The target is a DUF4411 family protein from Archaeoglobaceae, possibly a single domain of it. Its site takes in the end of a helix, the loop that follows, and a hydrophobic loop from later in the chain. The binder is a nanobody, numbered sequentially rather than by an antibody scheme. All structures and binding outcomes here are computational estimates, and none has been measured.

Target sequence: MAVVYIIDSSSLIDLMDCNPIDIYPSVWKRLIDLHLEDRLYSHIEVYLEIESQDDELKKWAKEQKNKYPNLFRSYSTAQQKYLADILKNFEAFVKINGNTYKDADPWLVALALEIRKTPTIFGPNEPIIVTEEILKGNKVKIPYVSNHYGIKCLKIFDVFRHEGWRF

Starting nanobody: EVQLVESGGGLVQPGGSLRLSCAASDYNVEDANNGWYRQAPGKGREFVAAILLFGTINYADSVKGRFTISRDNSKNTVYLQMNSLRAEDTAVYYCAARDKLLGPEDYWGQGTQVTVSS

The two are predicted to dock like this:
């Protein structure tokens, strides 16, 4: 089963902080290589979160979105259906009034469910959400909600270990 | 216009071998993700094998160890070597491609029939 990574803004931010692209361009190329193999995506909501910061990550994301239109996946009817289910089970995760967390979170889970249900032409897909959030008891964050739907989470450097990358 | 043309199908006895070829035009197989699907009568299309842009290879569990996907960039052709064929391998085999530079769409060949029968 092919693994498809779905990367959150927290992992992109951590990567830019630890591996700035001007110093470590090959690290960022490896992310794009995964996308070119249909094994890495993000969501338009992640792009919008990144775009709100005027920094090097915004510049990179804009360049990649223009060059690779499908990298930051758009909304879909399948995602909206999954979001309705997530709302029923985890209302506070979806409806965050006075939002203290990223608006992309429920869309990343919905995208993962969409990818799992409708695999690419290159095999059945196991989606893995890439996020720096960790599972802490019953706190309703990406790892908690993902676990409910059987979706695994990894941190960005665990992706490197999983892929066997060395720099 | 992207075109994919399968060849190499036919009738073979159980335990036999066939090699399928997928000749590509208007894109380079080395610049794309390429794969094989099959469709048996009355069933949906089933993933068989893929060889991805940077060399990652995936197989369906039902064909692992029996089928080998490869590509020859000089001939712009993707191959599926099918060994130890079984009756359940009977299907129309389709090659497929996705070239990120040409767009987000998947391209499909017309298919080649493989029949495994005693």
């Amino acid at each position: 089963m092919a693994v498809v990574y779905i990367i959150d803004s927290s992992s992109l931010i951590d990567l830019m902080d630890c591996n700035p692209i001007d110093i470590y361009p090959s690290v960022w190329k490896r992310l794009i290589d995964l996308h070119l193999e249909d094994r890495l995506y993000s969501h338009i909501e992640v792009y919008l979160e990144i775009e709100s910061q005027d920094d090097e990550l915004k510049k990179w994301a804009k360049e990649q979105k223009n060059k690779y239109p499908n990298l930051f996946r758009s909304y879909s009817t399948a995602q909206q259906k999954y979001l309705a289910d997530i709302l029923k089970n985890f209302e506070a995760f979806v409806k965050i009034n006075g939002n203290t967390y990223k608006d992309a979170d429920p869309w990343l889970v919905a995208l993962a469910l969409e990818i799992r249900k409708t695999p690419t032409i290159f095999g059945p897909n196991e989606p893995i959400i890439v996020t720096e959030e960790i599972l802490k008891g019953n706190k309703v964050k990406i790892p908690y909600v993902s676990n409910h739907y059987g979706i695994k989470c990894l941190k960005i450097f665990d992706v490197f270990r999983h892929e066997g990358w060395r720099f | 216009e992207v075109q994919l043309v399968e060849s190499g199908g036919g009738l073979v006895q159980p335990g036999g071998s066939l090699r399928l070829s997928c000749a590509a035009s208007d894109y380079n197989v080395e610049d794309a993700n390429n794969g094989w699907y099959r469709q048996a009568p009355g069933k949906g299309r089933e993933f068989v094998a893929a060889i991805l842009l940077f060399g990652t290879i995936n197989y369906a569990d039902s064909v692992k160890g029996r089928f080998t996907i490869s590509r020859d960039n000089s001939k712009n052709t993707v191959y599926l070597q099918m060994n130890s064929l079984r009756a359940e391998d009977t299907a129309v085999y389709y090659c497929a491609a996705r070239d990120k530079l040409l767009g987000p769409e998947d391209y499909w060949g017309q298919g080649t029939q493989v029949t495994v029968s005693s």

At the start, the binder's CDR2 lies against target L36, E37 and F122, its framework meets target T120 to G123, and CDR3 forms salt bridges with target D38. Each step modifies the best design so far and is compared with it. Only improvements carry forward.

The variant with N to I at position 33, N to P at 34, A to G at 50 and L to W at 52 shows sharply reduced predicted binding. Binder N33 in CDR1 had hydrogen-bonded to the target's L36 backbone, which an isoleucine side chain cannot do. No reliable pose emerges, and the blame cannot be assigned to one substitution.

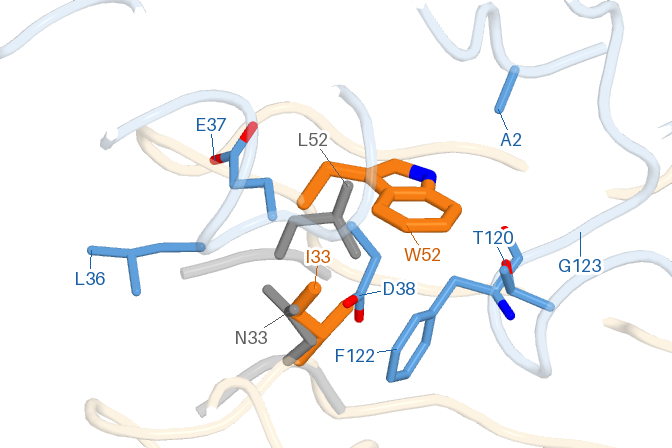
N to I at position 33 and L to W at 52, overlaid on the earlier pose near target L36, E37 and F122, with old side chains gray, new ones orange and target residues blue. In every panel, a dashed line is a polar contact in that particular model; the discussion ignores those that don't recur across predictions.

For L to I at position 52 alone, predicted affinity declines steeply. The CDR2 leucine rests against target E37, R39 and F122, while the isoleucine variant has no dependable pose. Branching next to the backbone may fit poorly here.

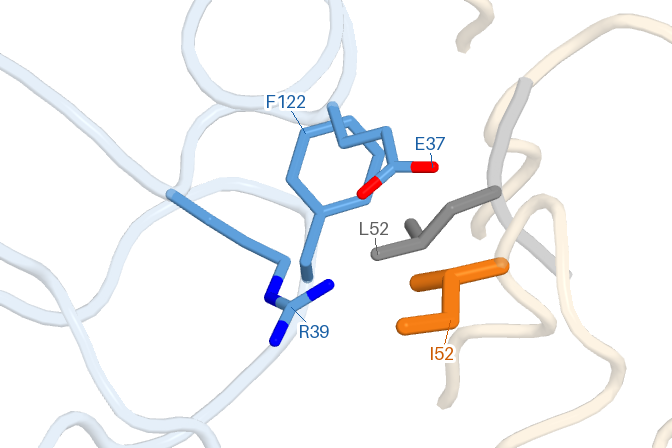
L to I at position 52, with target E37, R39 and F122.

Consider L to G at position 52, T to F at 56 and L to E at 101. Together they greatly help predicted binding and become the best design so far. G52 gives up most of the leucine's packing, while F56 covers target R39 and F122 and trades threonine's hydrogen bond to target E37 for a backbone one. The backbones of binder L53 and G55 now also bond to E37, suggesting that CDR2 settles around it. Position 101 makes no steady contact either way.

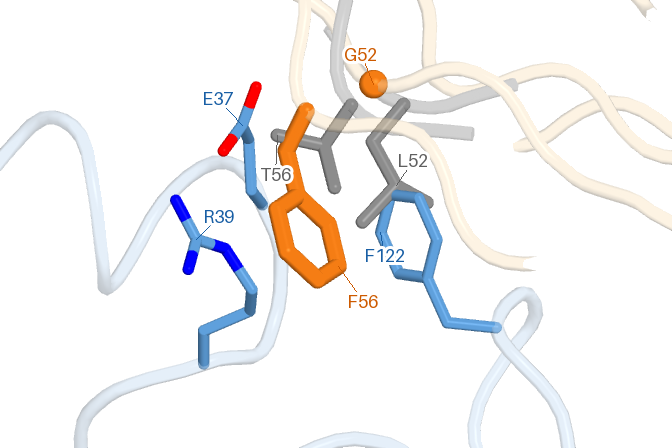
T to F at position 56 and L to G at 52, with target E37, R39 and F122.

The variant with R to I at position 98 shows much weaker predicted binding and no trustworthy pose. Isoleucine cannot replace the CDR3 arginine's salt bridge to target D38, a likely reason for the loss.

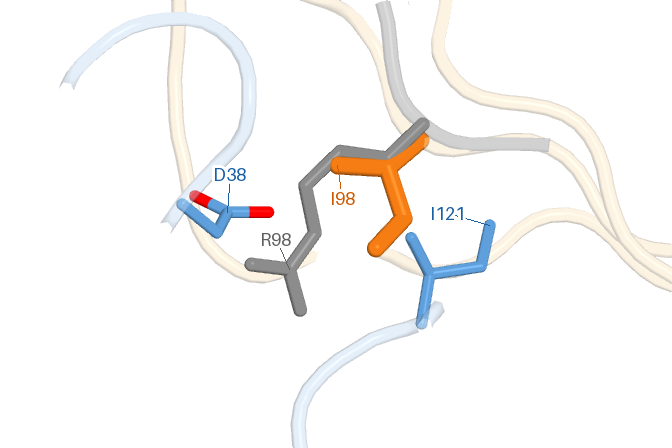
R to I at position 98, overlaid on the earlier pose near target D38 and I121.

For F to I at position 56, predicted affinity falls heavily, and the pose becomes uncertain. Hydrophobicity alone seems insufficient, as the flat ring probably suits target R39 and F122 better than a branched chain.

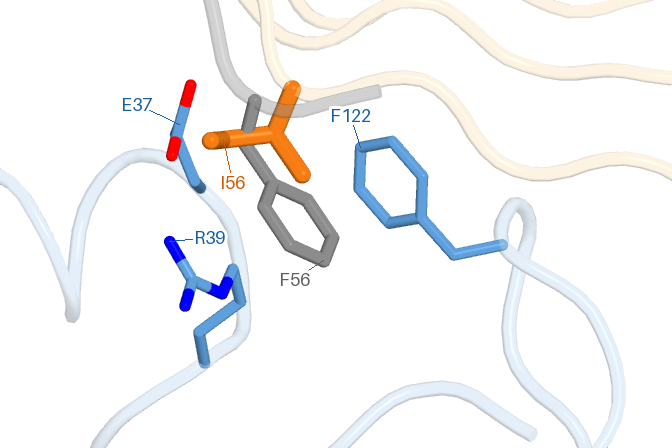
F to I at position 56, with target E37, R39 and F122.

Take G to D at position 55. It leaves predicted binding about the same and is not kept. The hydrogen bond to target E37 survives, presumably because it comes from the binder's backbone.

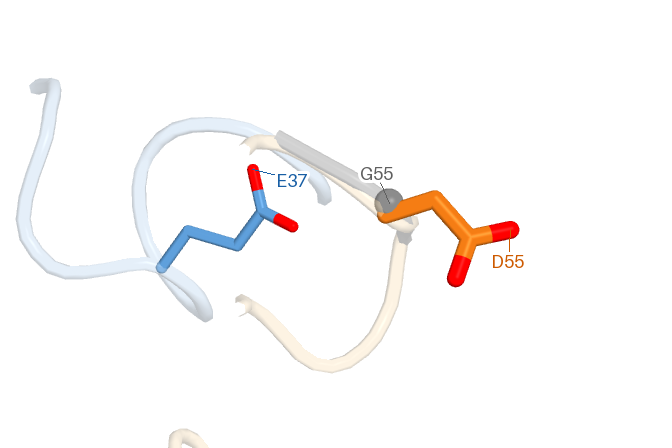
G to D at position 55, with target E37.

The variant with K to L at position 100 shows essentially unchanged predicted binding and is set aside. Leucine loses the salt bridge to target D38 but lies against both D38 and L36, so a charge here appears dispensable.

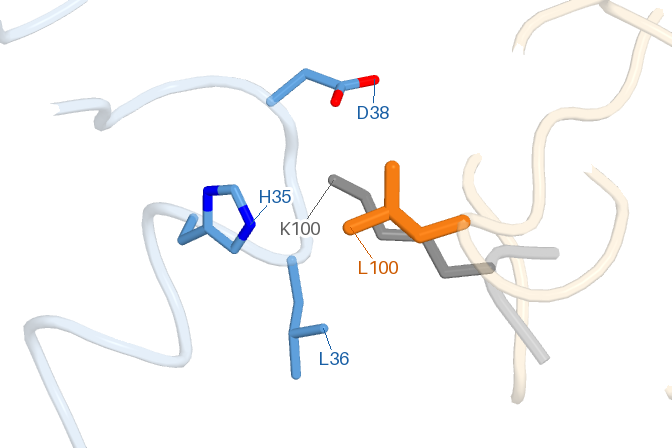
K to L at position 100, with target H35, L36 and D38.

For N to W at position 34, predicted affinity improves, giving a new best design so far. Both residues only graze target I121 from CDR1, so the contacts do not explain the gain.

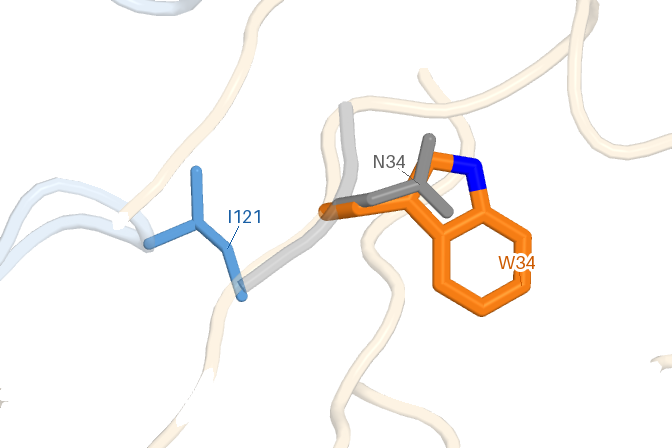
N to W at position 34, with target I121.

Consider A to T at position 50, A to L at 96 and R to E at 98. They badly hurt predicted binding, leaving no reliable pose. Larger side chains may crowd target F122 and I121, and glutamate may repel target D38, but these effects are not separated.

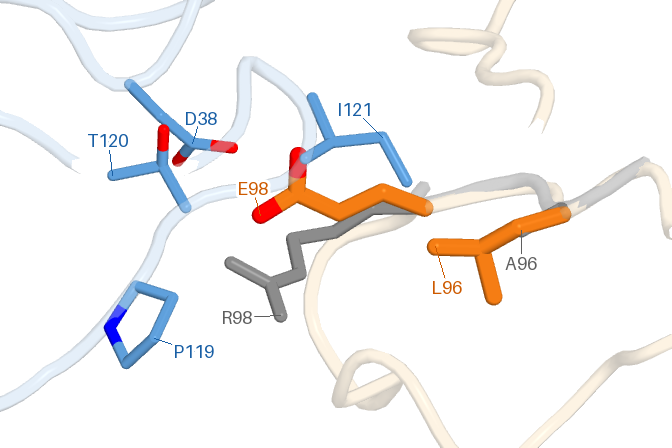
R to E at position 98 and A to L at 96, overlaid on the earlier pose near target D38 and I121.

The variant with A to G at position 32, W to N at 34 and F to T at 56 shows greatly reduced predicted binding. It undoes two earlier substitutions, while position 32 stays clear of the target. T56 hydrogen-bonds to target E37 and R39, but the ring's packing and binder G55's bond to E37 disappear.

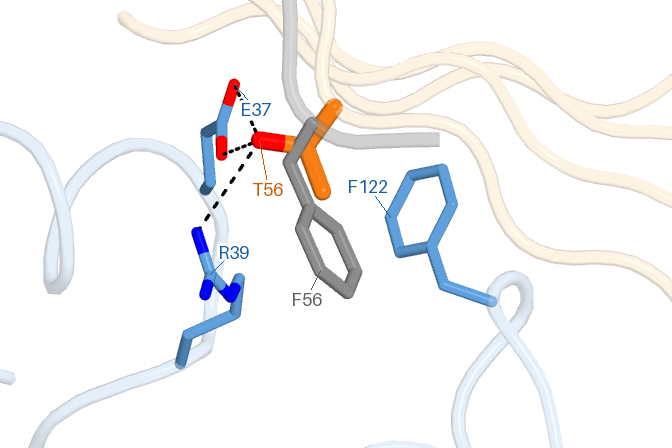
F to T at position 56, with target E37, R39 and F122.

For N to L at position 33, F to K at 54, F to V at 56 and N to S at 58, predicted affinity drops sharply. No credible pose remains. The set removes both CDR2 rings and N33's bond to the target's L36 backbone, any of which could matter.

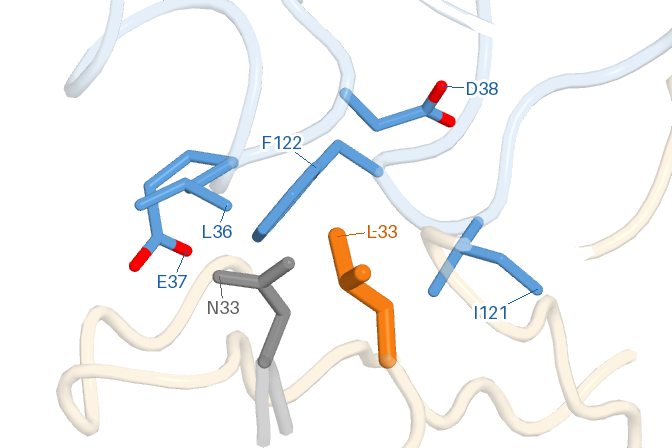
N to L at position 33, with target L36, E37 and F122.

Take N to Y at position 33, G to V at 35 and F to E at 54. They severely hurt predicted binding, and the pose is unresolved. Binder F54 had lain across target D33, L36 and E37, where glutamate would face like charges. Added bulk in CDR1 may also contribute.

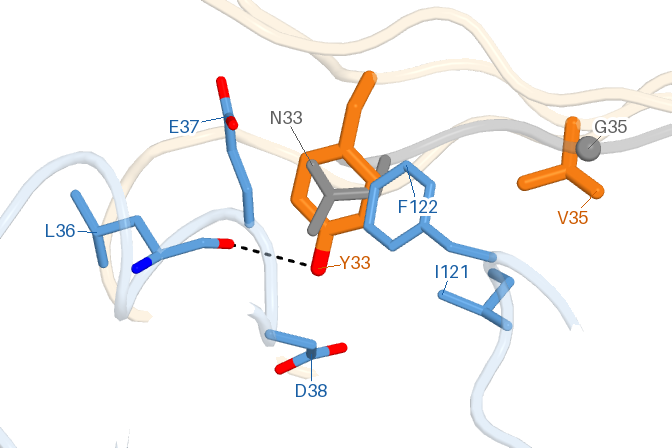
N to Y at position 33 and G to V at 35, with target L36, E37 and I121.

The variant with I to Q at position 51, G to A at 52, L to I at 53 and G to F at 55 shows far weaker predicted binding. A52 gains packing against target E37 and F122, but I53 retains only slight contact with target L36 and loses its backbone bond to E37. The CDR2 loop may be displaced.

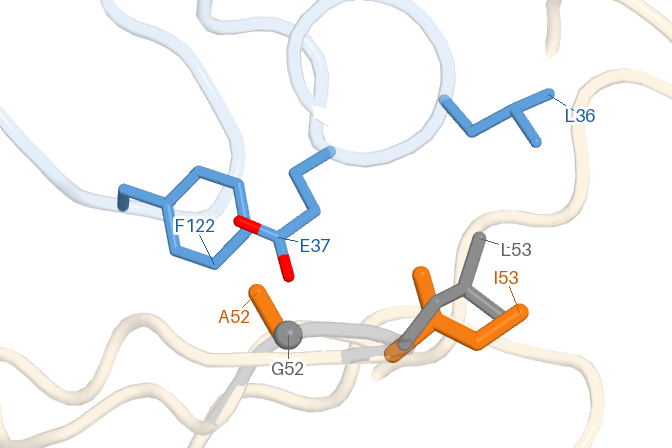
L to I at position 53 and G to A at 52, with target L36, E37 and F122.

For L to R at position 53, N to F at 58, R to K at 98 and K to P at 100, predicted affinity improves, and all are carried forward. R53 keeps leucine's contacts, while F58 trades a bond to the target's F122 backbone for packing against target M1 and A2. Positions 98 and 100 had only light contacts in the preceding model. Now K98 pairs with target D38 and touches I121, and P100 rests on target L36 and D38, with a backbone bond to N70. Binder E101 also reaches target H35. The broader footprint may explain the gain, though no substitution is isolated.

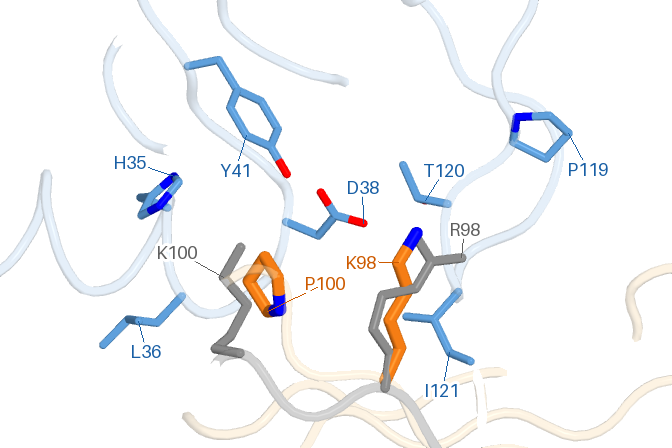
K to P at position 100 and R to K at 98, with target L36, D38 and I121.

Consider R to A at position 53. It hardly changes predicted binding and is not adopted. Packing against target L36 goes but the backbone bond to E37 stays, suggesting that the long side chain adds little.

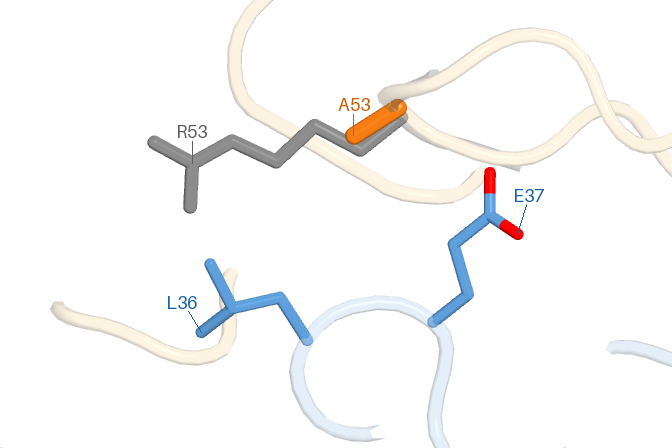
R to A at position 53, with target L36 and E37.

The variant with I to V at position 51, F to L at 56 and F to H at 58 shows much reduced predicted binding. L56 still touches target R39 but not F122, and H58 moves from target M1 and A2 to F122. Binder positions 53, 55 and 56 lose their backbone bonds to target E37, plausibly loosening CDR2.

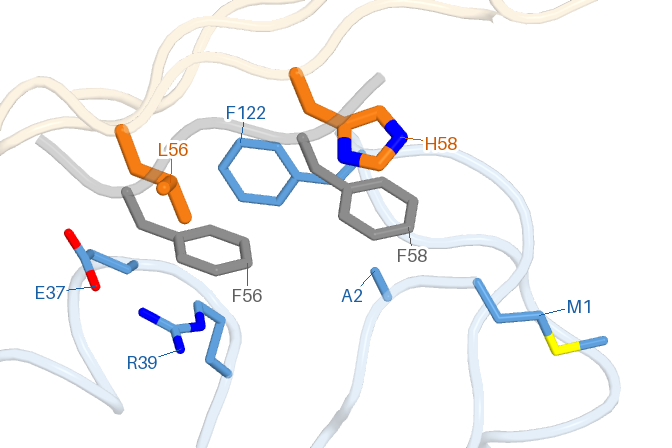
F to L at position 56 and F to H at 58, with target M1, A2, R39 and F122.

For G to K at position 52, F to N at 54, F to M at 58 and E to Y at 101, predicted affinity declines steeply, with no dependable pose. Lysine may crowd CDR2, two rings are lost, and tyrosine may not reproduce E101's hydrogen bonds to target H35 and N70. Their separate costs are unknown.

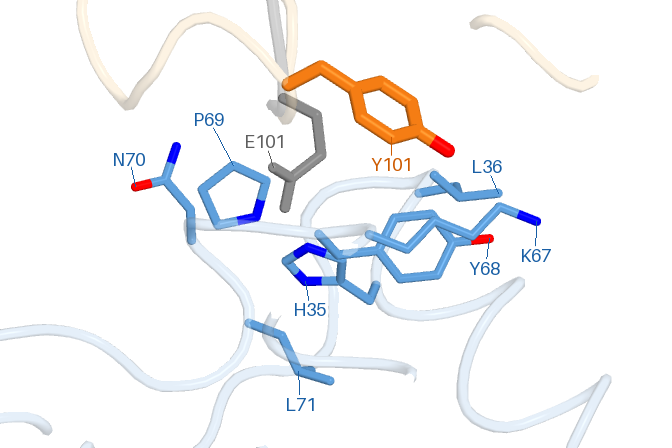
E to Y at position 101, with target H35, Y68 and N70.

Take F to E at position 56. It greatly hurts predicted binding. Glutamate forms a salt bridge with target R39 but sits near the like charges of target E37 and E163. The ring's packing and CDR2 backbone bonds to E37 are also lost, apparently outweighing the new ion pair.

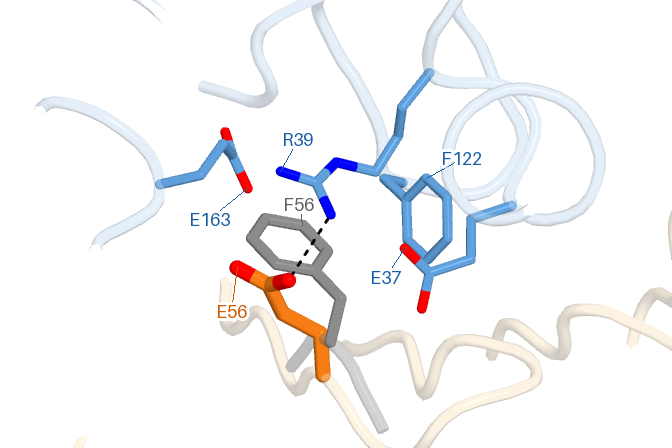
F to E at position 56, with target E37, R39, F122 and E163.

The best design overall carries W34, G52, R53, F56, F58, K98, P100 and E101. It is predicted to bind far better than the start, with a confidently modelled interface.

Final nanobody: EVQLVESGGGLVQPGGSLRLSCAASDYNVEDANWGWYRQAPGKGREFVAAIGRFGFIFYADSVKGRFTISRDNSKNTVYLQMNSLRAEDTAVYYCAAKDPELGPEDYWGQGTQVTVSS

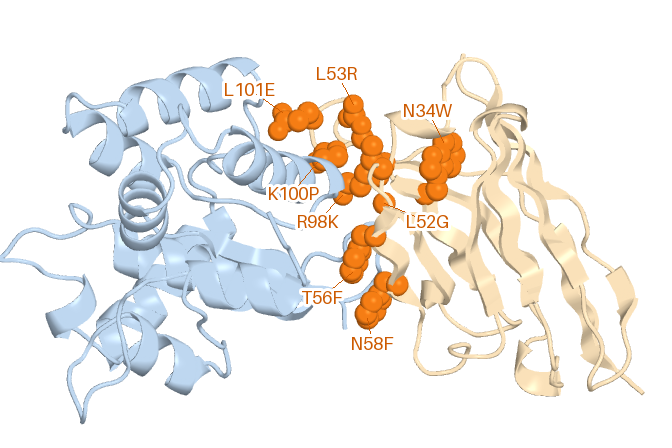
The final complex, with the target pale blue, the binder pale orange and side chains that differ from the start as orange spheres.

The predictions favor a CDR2 whose backbone at positions 53 to 56 hydrogen-bonds to target E37, with phenylalanine at 56 covering target R39 and F122. They also favor a positive side chain at binder position 98 near target D38, and tryptophan at 34 for unclear reasons. Binder G52, F58, P100 and E101 belong to favored combinations, without individual proof. Binder N33 and F54 along target L36 and E37, and Y37, F47 and A50 against the target's I121 and F122 loop, persist throughout the improvements.

Binder positions 53, 55 and 100 tolerate some variation. The predictions argue against aliphatic or acidic replacements at 56, removing the positive charge at 98, and isoleucine at 52. Changes at 33 and 54 also fare poorly, though only ever alongside other substitutions.